Scientist: The target is a YdaS family helix-turn-helix protein: MNLLEFIKPLDKNALQALATRCDTTPGQLKQVAYGNRRANAALAIALDRETSGVVTCEETRPDIDWAYLRNSPASGETPDASRRPLRRRGERRGEDRRQSERRSGDRRA

The starting binder is a nanobody, numbered sequentially rather than by an antibody scheme: QVQLVESGGGLVQAGGTLKLSCAASGSISSITILAWYRQAPGKQRELVASIMSNGSTNYADSVKGRFTISKDNAENTLYLRMNSLKPEDTAVYYCKAIDFSYSDYYHYWGQGTQVTVSS

Predicted complex (target, then binder):
Amino acid sequence: MNLLEFIKPLDKNALQALATRCDTTPGQLKQVAYGNRRANAALAIALDRETSGVVTCEETRPDIDWAYLRNSPASGETPDASRRPLRRRGERRGEDRRQSERRSGDRRA
Amino acid sequence: QVQLVESGGGLVQAGGTLKLSCAASGSISSITILAWYRQAPGKQRELVASIMSNGSTNYADSVKGRFTISKDNAENTLYLRMNSLKPEDTAVYYCKAIDFSYSDYYHYWGQGTQVTVSS
Repeated sequence: MNLLEFIKPLDKNALQALATRCDTTPGQLKQVAYGNRRANAALAIALDRETSGVVTCEETRPDIDWAYLRNSPASGETPDASRRPLRRRGERRGEDRRQSERRSGDRRA
Repeated sequence: QVQLVESGGGLVQAGGTLKLSCAASGSISSITILAWYRQAPGKQRELVASIMSNGSTNYADSVKGRFTISKDNAENTLYLRMNSLKPEDTAVYYCKAIDFSYSDYYHYWGQGTQVTVSS
């Protein structure tokens, strides 16, 4: 679903609540929805998160290679269980395991 | 707090049908988004279907034409009717409620119900 379709049925209070959650304003959301401004990547991610994937970051920013980012190694608390050689010496390699989807990680819960 | 309880999961043969229910402890009529997610072993949790307060629905491409999301405001229950089930539909299914009210914003997850589709 695109952003315009999503926000059209929202009343003023719901639109304000969404805007606040996305660290933006109702005016900015409307400008992006009508195509007068392009959302930055942070807003695209926030819309995906706060709409629970109804307005995807792929929908908002189709020019960004989200598939590449989702296939990157998990960030944060991942144990260093893999010590295989990187493509370049001394650089953290791209992907090894758990590289498809980043939202939930595969092992927490 | 609003609590969500999923039910209706189980073991079913491929091509079979299941109907999942998500009972809410409070009113769902004004909830902005009600959704079903699923998580297969070793996979990330994914959106399956969603319904907005105005009745607008959205489906993952993998389930379009096979699954139907609906709600019953009088019974405070969200449903997922799953037809033509495939082994790749095997997962724990979760319901989620999201409310964008001006004064309150909250997310609730259910505990999940297991769906197993055998060949």

Where do they meet?

Colleague: The structures and outcomes here are all computed predictions, not measurements. Binder I33 in CDR1, M52 in CDR2 and F100 in CDR3 gather around target F6. M52 also covers target M1 and P9, while F100 reaches target A14 and L18. Binder Y105 lies against target R21 and hydrogen-bonds to target E50, and framework Y37 bonds to the backbone of target S52. This design is our first incumbent, the one to beat.

Scientist: Is I33M+I98G likely to hurt the interaction?

Colleague: No, predicted binding stays about the same. The pose shifts, with binder residue 33 trading target F6 for V54 and binder T32 picking up target L10. In CDR3, glycine loses I98's faint contact with target S52. Gains and losses may cancel, and the incumbent stays.

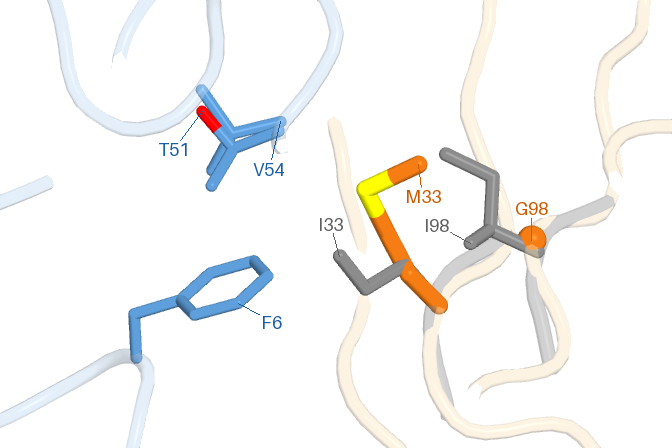
I33M+I98G near target F6, T51 and V54, with the old binder overlaid on the new pose; old side chains are gray, new ones orange and target residues blue. The close-ups each come from a single predicted structure, whose polar contacts are dashed; a bond that most other predictions lack is treated as absent in the text.

Scientist: What's the binding outcome of N58I+Y105P?

Colleague: A predicted reduction. In a shifted pose, I58 in CDR2 meets target V54, but proline loses the tyrosine's contacts with target R21 and E50, including the hydrogen bond. That loss is a plausible cause, though the substitutions come together.

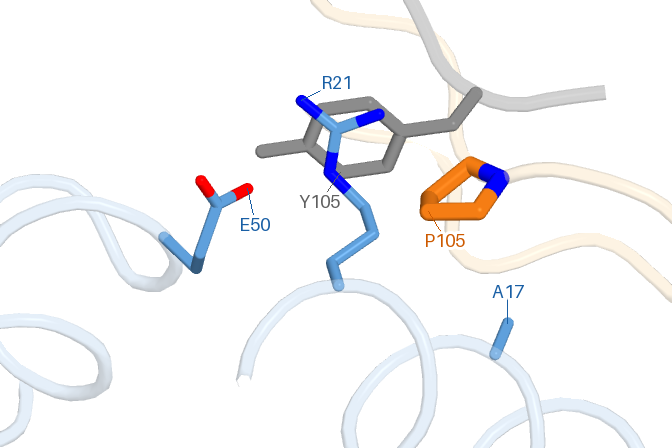
Y105P beside target A17, R21 and E50.

Scientist: So if I introduce F100L+Y102W, does binding go down?

Colleague: No, it is predicted to hold roughly steady. Leucine keeps target F6 and A14 while losing L18, and binder residue 102 makes no lasting contact either way. A smaller hydrophobic side chain seems tolerable at 100, but the variant isn't kept.

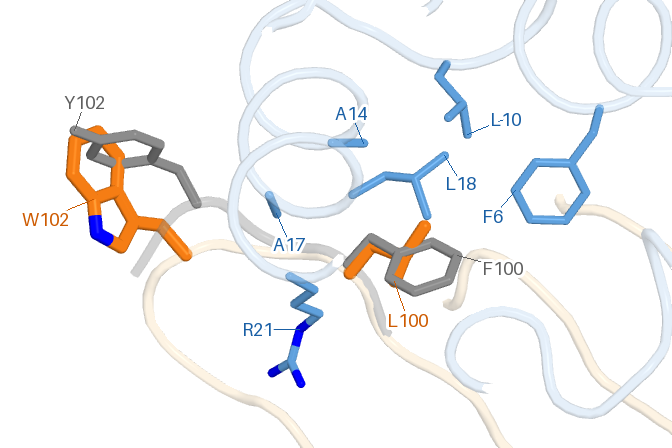
F100L+Y102W with target F6, A14 and L18, the old binder overlaid on the new pose.

Scientist: Would I33L+F100Y be worth keeping?

Colleague: Not especially; modelled binding barely changes. L33 moves from target F6 to V54. Y100 keeps target F6 and A14, exchanges L18 for L10, and hydrogen-bonds to the backbone of target E50. The extra bond brings no net gain in this pairing.

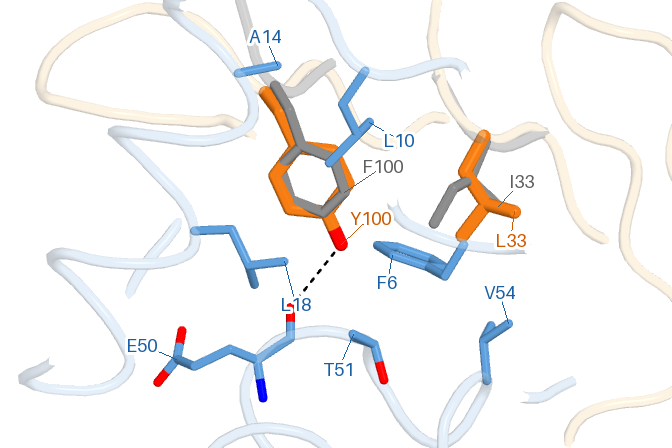
I33L+F100Y with target F6, L10, E50 and V54, the old binder overlaid on the new pose.

Scientist: Is S56R+H107E likely to hurt?

Colleague: Yes, predicted binding weakens. Binder S56 has no stable contact beforehand, and H107 only grazes target E50 and S52. Glutamate might repel E50, but the variant can't be placed reliably, so that remains a guess.

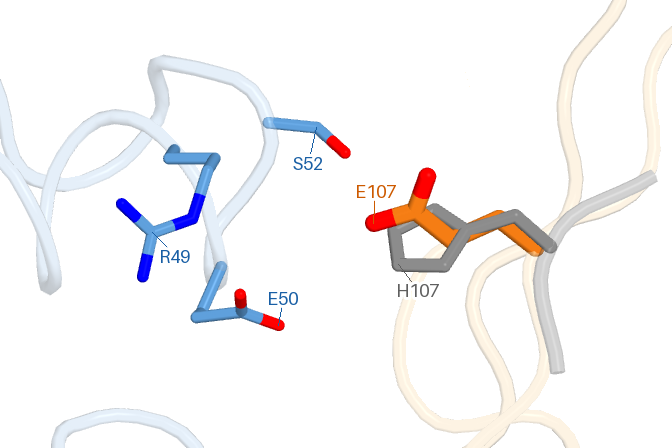
H107E overlaid on the earlier pose, near target R49, E50 and S52.

Scientist: What's the outcome of F100R?

Colleague: A large reduction in predicted binding, with no dependable pose. The phenylalanine sits among target F6, A14 and L18, all nonpolar helix residues. Burying a charge there is probably costly.

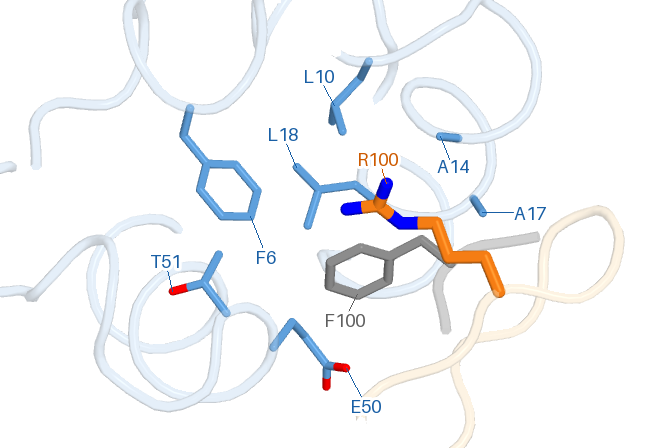
F100R overlaid on the earlier pose, among target F6, A14 and L18.

Scientist: If I introduce T32M+F100H, does binding go down?

Colleague: Yes, it is expected to drop, and the new contacts are uncertain. Binder T32 in CDR1 only brushes target L10, whereas F100 occupies the hydrophobic patch. The more polar histidine may suit that patch poorly, though methionine could contribute too.

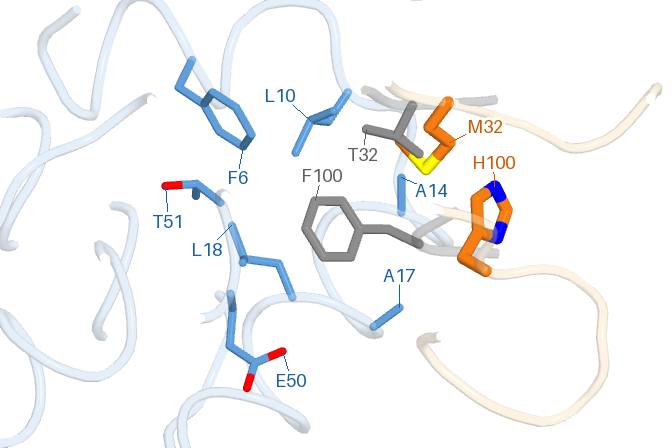
T32M+F100H overlaid on the earlier pose, near target F6, L10 and L18.

Scientist: Would S50N+S56G be worth adopting?

Colleague: No, predicted binding declines sharply, and no convincing pose emerges. Of these CDR2 serines, only S50 reaches the target, lightly at V54. Such sparse contacts don't explain so large a loss.

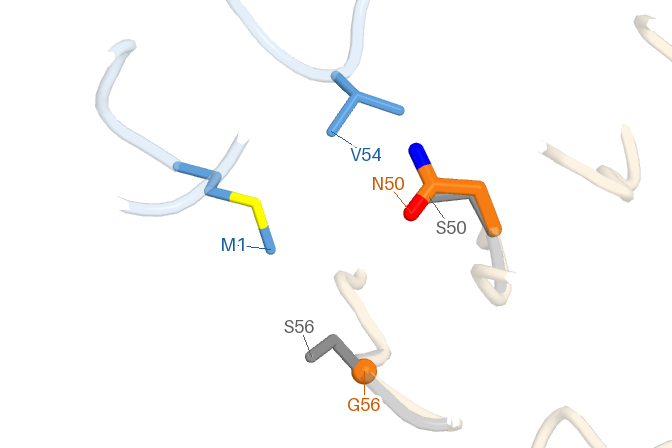
S50N+S56G overlaid on the earlier pose, with target M1 and V54.

Scientist: Is T32R+Y106F likely to hurt the interaction?

Colleague: Yes, the prediction is weaker binding, with the placement unresolved. Binder Y106 in CDR3 has no steady partner to lose. Arginine may be awkward where T32 skims the nonpolar target L10, but its effect isn't isolated.

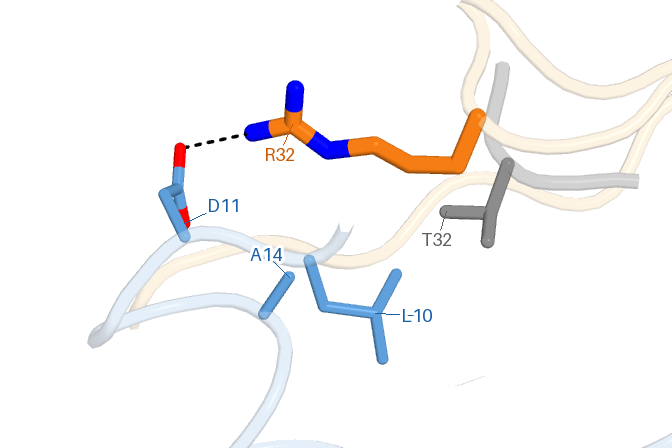
T32R near target L10, D11 and A14.

Scientist: What does F100Q+Y105M do to binding?

Colleague: It brings a large predicted reduction. The binder gives up both the ring against target F6, A14 and L18 and the tyrosine bonded to target E50. No trustworthy pose remains, but polar glutamine is plausibly a poor match for that greasy surface.

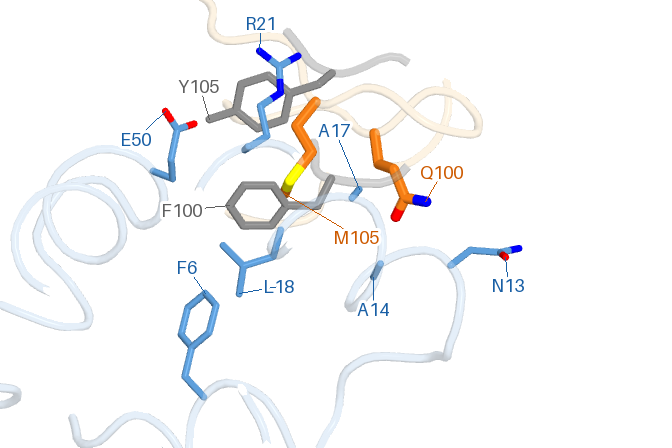
F100Q+Y105M overlaid on the earlier pose, with target F6, L18, R21 and E50.

Scientist: So with I33V+M52F, does binding go down?

Colleague: No, predicted binding goes up, and this variant becomes the incumbent. V33 retains target F6, while F52 keeps methionine's partners, target M1, F6 and P9, and adds L10. As the pose shifts, binder I98 gains target T51, and F100 trades target A14 for A17 and R21. The broad ring may cover this nonpolar surface better, although the credit belongs to the pair.

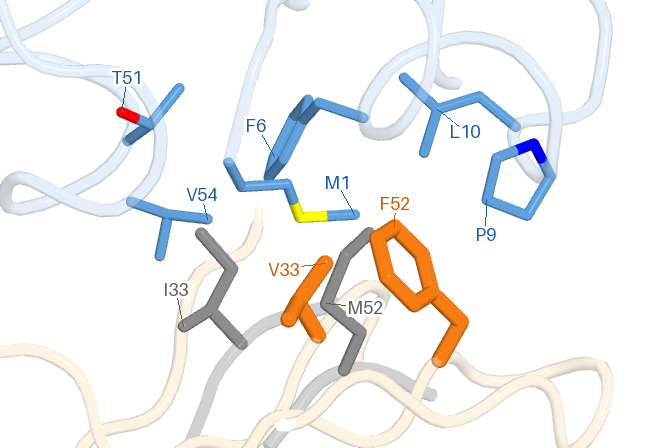
I33V+M52F with target M1, F6, P9 and L10.

Scientist: Would N58I be worth adding to that?

Colleague: Not especially; computed binding hardly moves, so it is left out. Isoleucine keeps target M1 and adds E5, while M1 loses binder F52 and gains framework L47. This hints that Y105P caused the earlier paired loss, though the background differs.

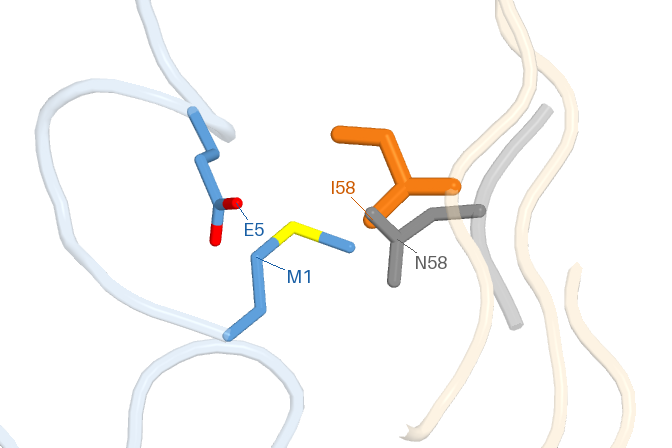
N58I beside target M1 and E5.

Scientist: Is F52R likely to hurt?

Colleague: Yes, predicted binding suffers badly, and the binder has no reliable placement. A charged side chain replaces the ring covering target M1, F6, P9 and L10, which presumably offer little compensation for stripping away its water.

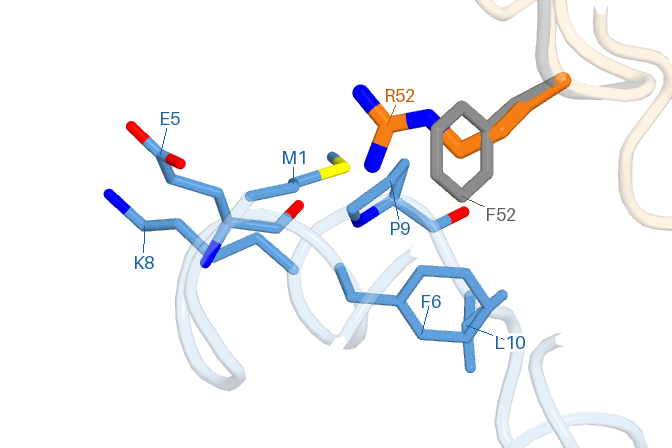
F52R overlaid on the earlier pose, near target M1, F6, P9 and L10.

Scientist: What's the binding outcome of N58F?

Colleague: A predicted improvement, giving a new incumbent. Asparagine touches target M1, whereas phenylalanine spans M1 and E5 in an adjusted pose. Isoleucine reaches those same residues without benefit, so the partners alone don't explain it. The larger, flat ring may fit them better.

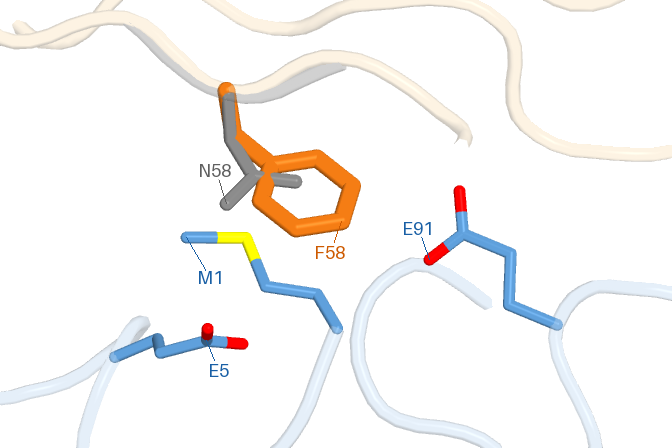
N58F with target M1, E5 and E91, the old binder overlaid on the new pose.

Scientist: If I introduce S50V+Y106F, does binding go down?

Colleague: No, it is predicted to rise, and both substitutions join the incumbent. The pose shifts, and V50 lightly touches target M1 and V54, where serine grazes only M1. Binder residue 106 still has no steady contact. These small changes don't account for the gain or show which substitution supplies it.

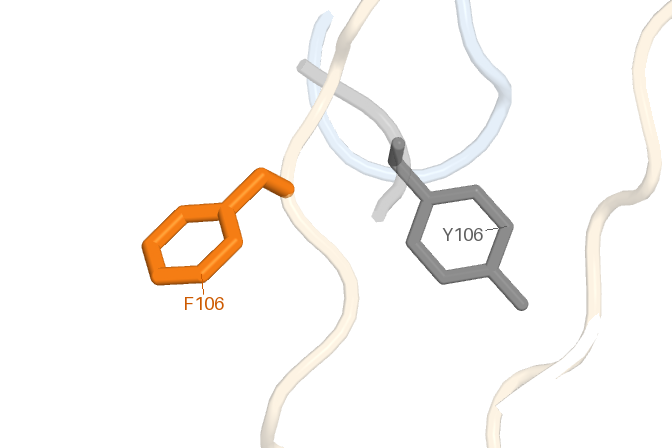
Y106F with the old binder overlaid on the new pose and no target residue close enough to draw.

Scientist: Would F52L be worth keeping?

Colleague: No, predicted binding declines. Leucine holds target M1 and P9 but loses F6 and L10. The pose moves, costing binder N54 its hydrogen bond to the backbone of target P9 and binder F58 its contact with target E5. New contacts, including a hydrogen bond from binder K96 to target S52, apparently don't compensate. Hydrophobicity alone seems insufficient at binder position 52.

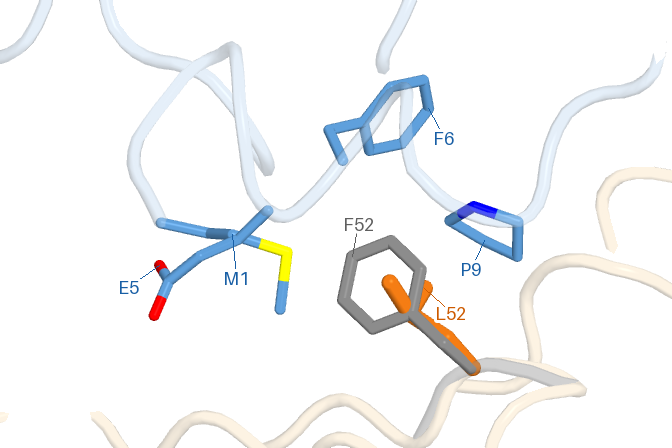
F52L with target M1, E5, F6 and P9, the old binder overlaid on the new pose.

Scientist: Which design comes out best overall?

Colleague: The one carrying I33V+S50V+M52F+N58F+Y106F, with a confidently modelled interface and far better predicted binding than the start: QVQLVESGGGLVQAGGTLKLSCAASGSISSITVLAWYRQAPGKQRELVAVIFSNGSTFYADSVKGRFTISKDNAENTLYLRMNSLKPEDTAVYYCKAIDFSYSDYFHYWGQGTQVTVSS

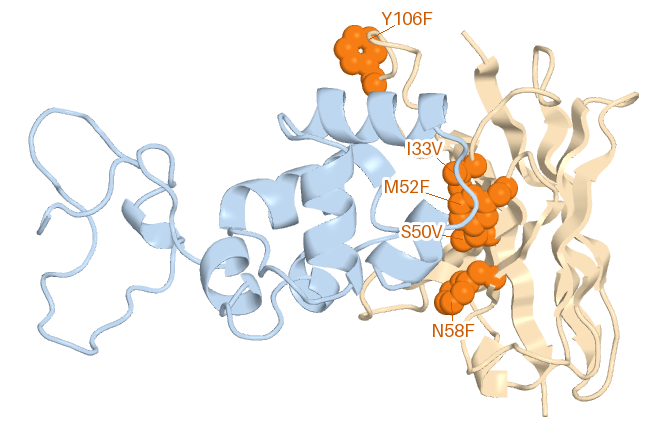
The final complex, with the target pale blue, the binder pale orange and side chains that differ from the start as orange spheres.

Scientist: So what does this target want from a binder?

Colleague: The predictions favor hydrophobic coverage around target F6. Binder F52 covers target M1, F6, P9 and L10, and binder F100 covers target F6, A17, L18 and R21, with V33 also against F6. Phenylalanine is the best residue tried at binder positions 52 and 58, the latter lying over target M1 and E5. Position 100 appears more flexible, tolerating leucine or tyrosine in paired variants.

Hydrogen bonds surround that core: binder Y37 to the backbone of target S52, binder N54 to the backbone of target P9, and the backbone of binder Y102 to target R21. Binder I98 rests against target T51 and S52.

The predictions argue most clearly against arginine at binder positions 52 and 100, and against shrinking F52 to leucine. Histidine or glutamine at 100, asparagine at 50 and proline at 105 also look risky, though each appears only alongside another substitution.